Minibinder mutations against a hemerythrin-like domain

A helical surface of alanines and leucines, bordered by arginines and aspartates, asks a binder to cover nonpolar side chains while accommodating charges of both signs. The hemerythrin-like domain-containing protein from Rhodocyclaceae bacterium posed this problem for a 64-residue, three-helix minibinder.

Target: MLVVRHRADGTDTPAARLGTAALSALEASLERKSRFYLEATAALTGIGTRCHAACSATSCRTQRCESDLAQLGARVLAFVLAQRAKEETCLRQCRVELDARAWEAHRQDHANLVRSVTRALDLDCERSPVARAHDLATLLDRHWASHHVDHDQPMLDAVRARLDYDGSHAFG

Starting binder: MSFFDFDDDDDDDDEKGKLNRLFFQIFFGFIKLYRKAEKEGDDEAADKIEELMAKIAEIYEKYF

Predicted structure:
Amino acid sequence: MLVVRHRADGTDTPAARLGTAALSALEASLERKSRFYLEATAALTGIGTRCHAACSATSCRTQRCESDLAQLGARVLAFVLAQRAKEETCLRQCRVELDARAWEAHRQDHANLVRSVTRALDLDCERSPVARAHDLATLLDRHWASHHVDHDQPMLDAVRARLDYDGSHAFG
Amino acid sequence: MSFFDFDDDDDDDDEKGKLNRLFFQIFFGFIKLYRKAEKEGDDEAADKIEELMAKIAEIYEKYF
Repeated sequence: MLVVRHRADGTDTPAARLGTAALSALEASLERKSRFYLEATAALTGIGTRCHAACSATSCRTQRCESDLAQLGARVLAFVLAQRAKEETCLRQCRVELDARAWEAHRQDHANLVRSVTRALDLDCERSPVARAHDLATLLDRHWASHHVDHDQPMLDAVRARLDYDGSHAFG
Repeated sequence: MSFFDFDDDDDDDDEKGKLNRLFFQIFFGFIKLYRKAEKEGDDEAADKIEELMAKIAEIYEKYF
């Protein structure tokens, strides 16, 4: 049976406009994450391709490969931290009340990623920059595969449900 | 330009390319400080450095 409900149009209120803008920002962030992790993984796996034969010797620690890894890793970390901050801001602006345990698990997954990325960038590590770049690429690929399904999509669903409820019960 | 399209030559925009490179040099310095604090077990410093990194990363995304 098709459920048709008559609801007030709350999209023109200041609160509704803020919520709609926040949802759009969150949706854009999630789309950017997908593209970002694909590109990051590809770029990281490409480090050292021209010095591949040298990677079996001490030359695999060349300044070029270390610099490339440092730049890629810094961009990865900056992106992760910026998107985390956007998610927190969007939830606050939409006044979404996520399940406390689920939200804490989401935040912990972000914190785990930050720690893992910074460890992969450790210059004191004995592993070559090529090996560390491949480790980081594997880490990012596994992170995105689980984080999107386990945390981001449920968060997005909760924001959408809240805005639909607010639109049905607009106060004007 | 792609997030990961690195070019150390003169292909970058004059001012924007220079600022972008400077930003990530500074940002990597914070990453090294974060790692040092973490290795020393200084959780308060690590948390403060992470917060600083997050705030400047937000600013970077606004302008780049």

The structures and binding effects, however plausible, were computed rather than measured. Each round mutated the working design, meaning the best binder so far.

1. S2Y, F4I and I31L gave much worse predicted binding than the starting design. Binder Y2 lay against target D68, replacing the serine's hydrogen bond to target E39. Binder I4 kept only target R75 from the phenylalanine's broad patch, while L31 exchanged target A74 and L121 for T118. No single mutation could be blamed, and none was kept.

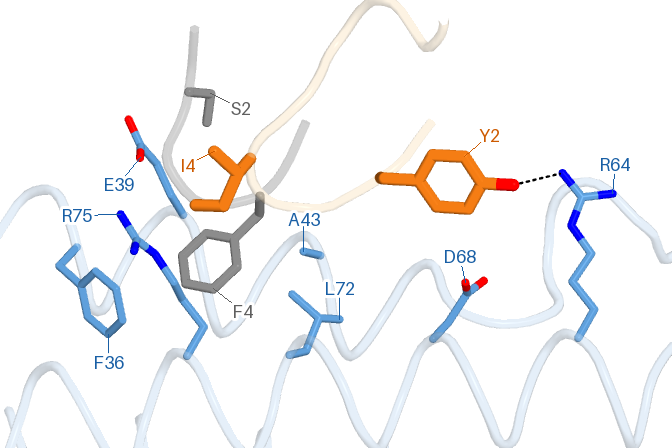
F4I and S2Y near target F36, E39, D68 and R75, with old side chains gray, new ones orange and target residues blue. These views use one predicted model apiece and draw its polar contacts as dashes; only those that persist from model to model count as bonds in the text.

2. With D7N, D8H and A54E, the working design was outperformed in the prediction, and all three were carried forward. Where alanine had touched only target L81, binder E54 also reached target A85 and formed a salt bridge with R84, despite the nearby negative charge of target E88. Binder positions 7 and 8 had no stable contacts before or after, so the glutamate offered the most visible explanation, although its effect was not isolated.

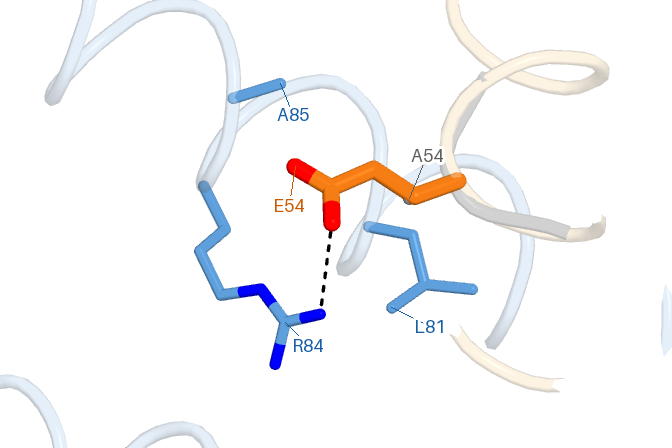
A54E beside target L81, R84 and A85.

3. The S2A, E50I and E54W variant was expected to bind far less tightly than the working design. It could not be placed reliably on the target, leaving its contacts unknown. The mutations removed the hydroxyl that bonded to target E39 and both carboxylates paired with target R84, interactions that nonpolar replacements presumably could not supply.

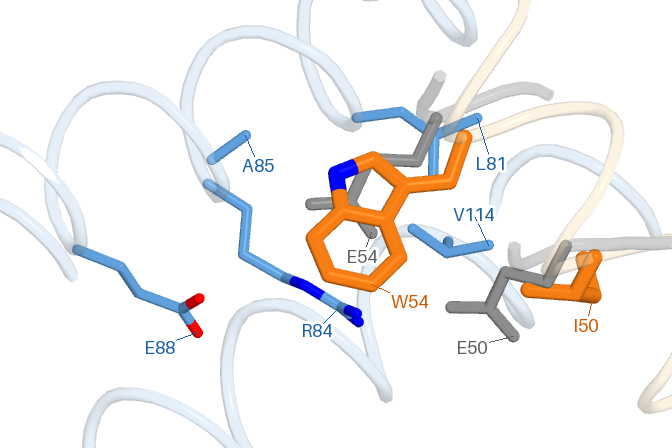
E54W and E50I with target L81, R84, A85, E88 and V114.

4. F4L, E38D and E50Y were together predicted to reduce affinity. Binder L4 retained only target A43. Binder D38 gained a salt bridge with target R115, while Y50 traded the bridge to target R84 for packing against L81, A111 and V114. The new contacts apparently did not repay those surrendered.

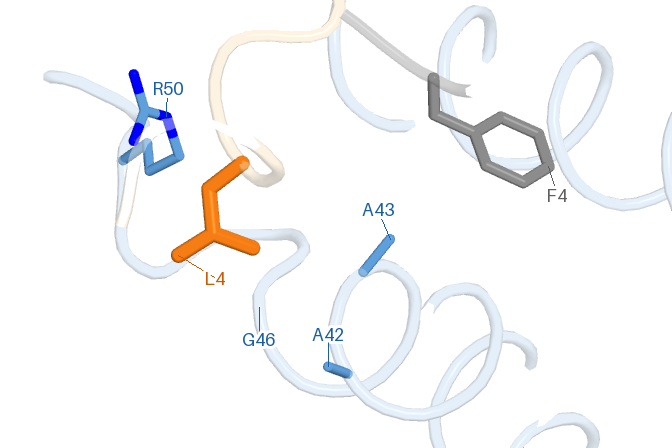
F4L near target A42, A43, G46 and R50, with the old binder overlaid on the new pose.

5. For F6L, F24Y and R35Q, the computed result was worse binding. Binder L6 lost target D68, and Y24 lost target R75. Binder Q35 hydrogen-bonded to the backbone of target T118 and avoided the arginine's like-charge approach to target R119, but gave up the salt bridge with target D122. That pairing may have been worth the nearby repulsion.

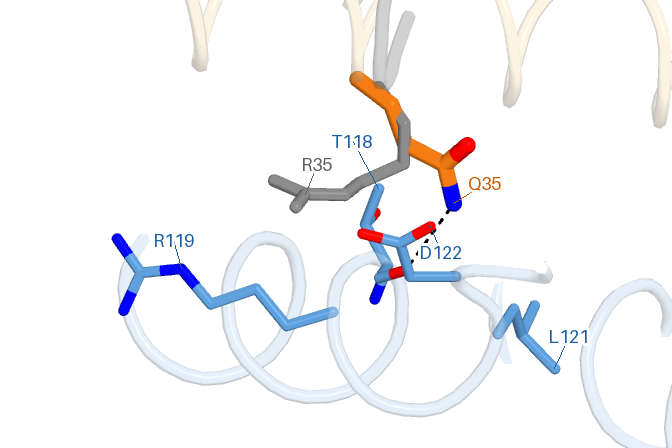
R35Q beside target T118, R119, L121 and D122.

6. Against F3W, F6M and F23Y, the working design remained the better predicted binder. Binder F3 had rested against target R35, F36, E39 and F79, whereas the bulkier tryptophan made no lasting contact, perhaps because it fitted poorly. Binder M6 only grazed target Q71 and L72, and Y23 added just a glancing contact with target A78.

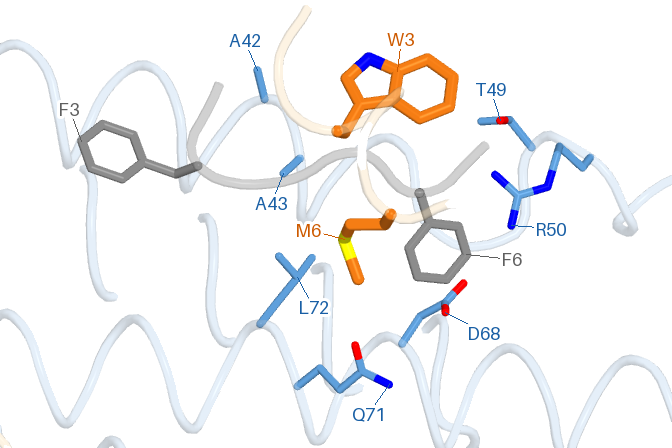
F3W and F6M near target A43, R50, Q71 and L72, with the old binder overlaid on the new pose.

7. The F3Y, K39M and E54A variant was modelled as binding far less tightly. Binder Y3 kept target F36 but lost its other packing partners. Neutral M39 could not reproduce the lysine's salt bridges to target D122 and D124, and restoring binder A54 removed a bridge to target R84. Weaker charge pairing at both edges of the site plausibly contributed.

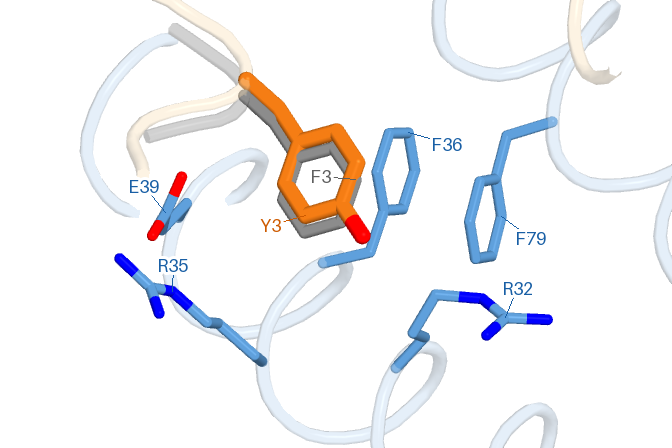
F3Y among target R32, R35, F36, E39 and F79.

8. S2D, F28M and E38K were computed to be strongly affinity-reducing. Binder D2 put a negative charge beside target E39, where serine had made a hydrogen bond. Binder M28 left target A70 and L123 for L77 and T118, and K38 found no steady partner. The whole binder shifted, with its F27 and I31 losing target A74, which suggested disrupted central packing.

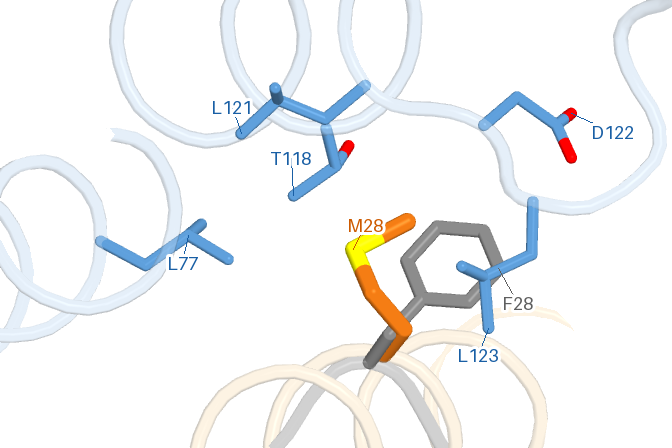
F28M near target L77, T118, L121 and L123, with the old binder overlaid on the new pose.

9. F3L, Y34R and E61V gave much worse predicted binding. Binder L3 touched only target E39, and R34 lost the tyrosine's contact with target T118. Binder V61 still met target A82 but could form neither the salt bridge to R32 nor the hydrogen bond to Q83. Aromatic packing and polar bonds disappeared together, so their costs could not be separated.

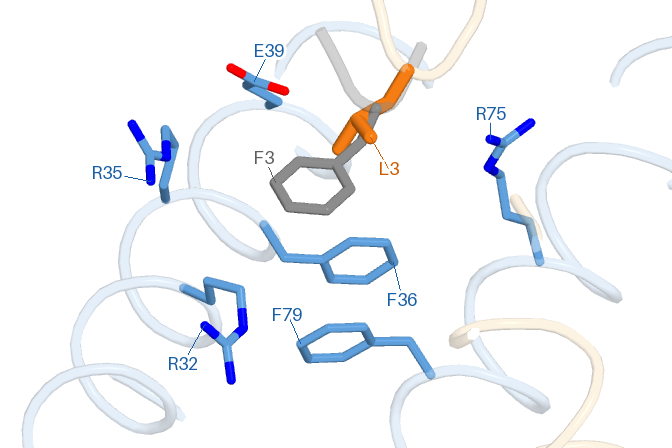
F3L among target R32, R35, F36, E39, R75 and F79.

10. Compared with the F6I, L22A and F24Y variant, the working design was still expected to bind better. Binder I6 lost target D68 and L72, while position 22 made no stable contact in either form. Binder Y24 kept target R75 but moved from A74 to Q71, possibly because its hydroxyl preferred more polar surroundings.

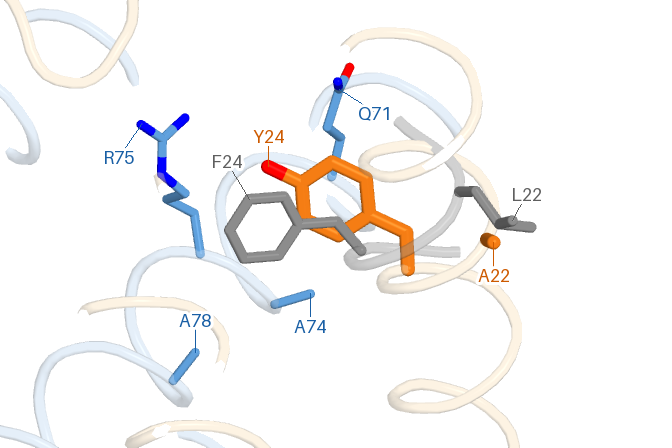
F24Y and L22A with target Q71, A74, R75 and A78.

11. The F27H, E50K and E58D variant was predicted to bind far more weakly. Binder F27 had covered target A74, L77 and A78; in a shifted pose, the more polar histidine met L77 and L81 and hydrogen-bonded to T118. The charge reversal at binder position 50 removed its bridge to target R84, and the shorter D58 lost target A85. Both nonpolar coverage and charge matching appeared to suffer.

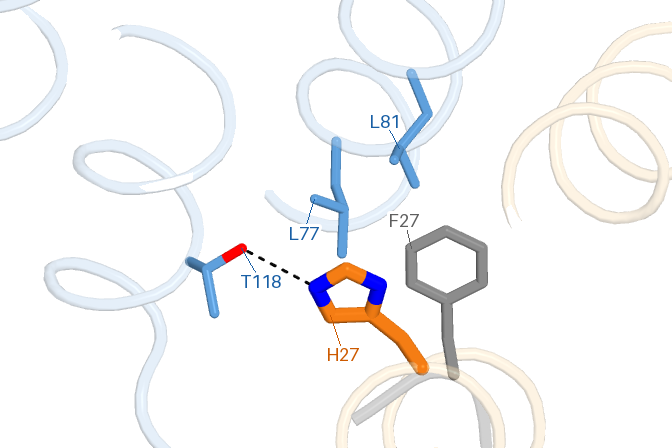
F27H near target L77, L81 and T118, with the old binder overlaid on the new pose.

12. L22A, F27M and Y34F lowered the modelled affinity. Binder M27 held target L77 but lost A74 and A78. Binder F34 preserved the contact with target T118, and position 22 again had no partner. This pointed tentatively to position 27, where a flat ring may cover small alanines better than a flexible chain does.

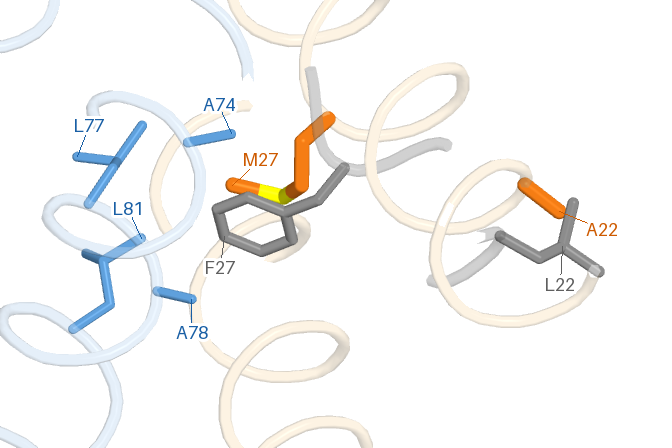
F27M and L22A with target A74, L77, A78 and L81.

13. For N20E, K39S and E50V, the prediction was much worse binding. Binder E20 turned a marginal contact with target R75 into a salt bridge. However, binder S39 lost the bridges to target D122 and D124, and V50 merely brushed target R84. The new ion pair evidently could not replace the established ones.

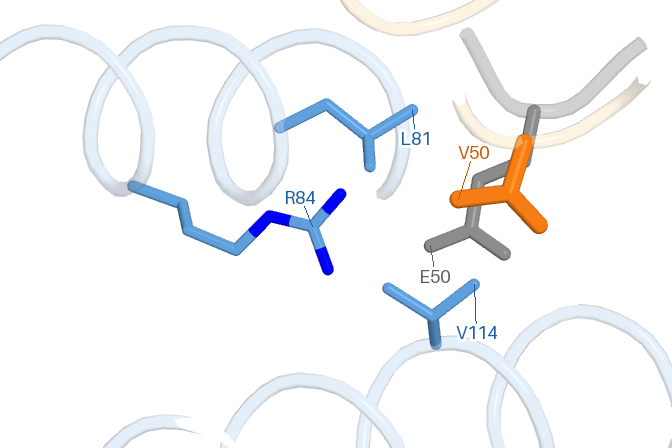
E50V beside target L81, R84 and V114.

14. Against F4L, F28H and E61N, the working design was by far the better predicted binder. Binder L4 had no stable contact. Binder H28 hydrogen-bonded to the backbone of target A70 but lost L121 and L123, leucines probably better suited to phenylalanine. Binder N61 bonded to the backbone of target A78, replacing the glutamate's interactions with target R32, A82 and Q83.

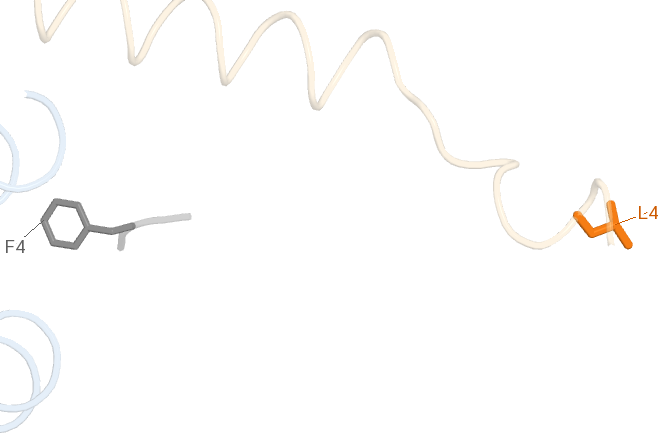
F4L with the old binder overlaid on the new pose and no target residue close enough to draw.

15. The F4L, N7S and F24L variant was expected to bind more tightly, and it became the working design. Binder L24 kept target A74 and R75, while L4 and S7 had no steady partners. Elsewhere, binder Y60 gained packing against target R75, and binder E61 gained a salt bridge with R75 and contact with F79. The mutated residues' own contacts did not explain the gain, though these changes on the third helix might. The broad packing of binder F4 proved dispensable here, which cautioned against blaming its loss for earlier setbacks.

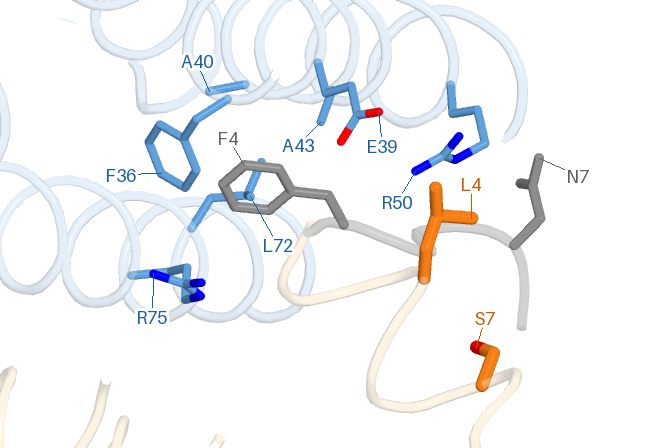
F4L and N7S with target F36, E39, A43, L72 and R75.

16. F6P, S7N and Y60W were predicted to reduce affinity sharply and were discarded. Binder P6 lost target Q71, and proline may also have disturbed the first helix. Binder position 7 remained without a stable contact. Binder W60 settled against target A78, giving up the tyrosine's packing and hydrogen bond with target R75.

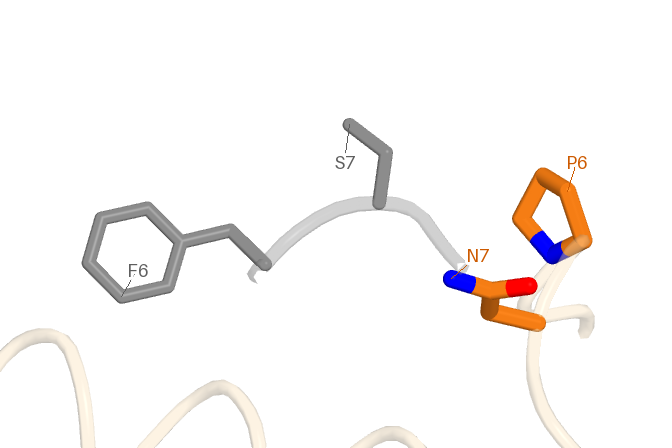
F6P and S7N with the old binder overlaid on the new pose and no target residue close enough to draw.

The best design came from round 15. It carried F4L, D7S, D8H, F24L and A54E relative to the start and was predicted to bind better.

Final binder: MSFLDFSHDDDDDDEKGKLNRLFLQIFFGFIKLYRKAEKEGDDEAADKIEELMEKIAEIYEKYF

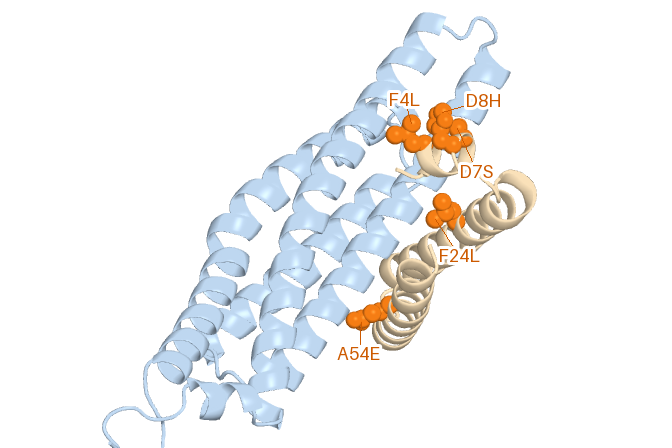
The final complex, with the target pale blue, the binder pale orange and side chains that differ from the start as orange spheres.

The predictions favored a hydrophobic center on the binder's second helix, with F27 over target A74, L77 and A78, F28 against target A70, L121 and L123, and binder I31 alongside. Leucine sufficed at binder position 24. Around this center they favored complementary charges: binder R35 and K39 toward the acidic patch of target D122 and D124, and binder E50 and E54 toward target R84. Binder Y60 and E61 supplied a hydroxyl-bearing ring and a carboxylate for target R75. On the first helix, phenylalanine persisted at positions 3 and 6 but was not required at 4.

The predictions disfavored variants that neutralized or reversed those charges, put histidine or methionine at binder positions 27 or 28, or placed an acid beside target E39. Because mutations always came in groups, these preferences remained inferences from combined effects.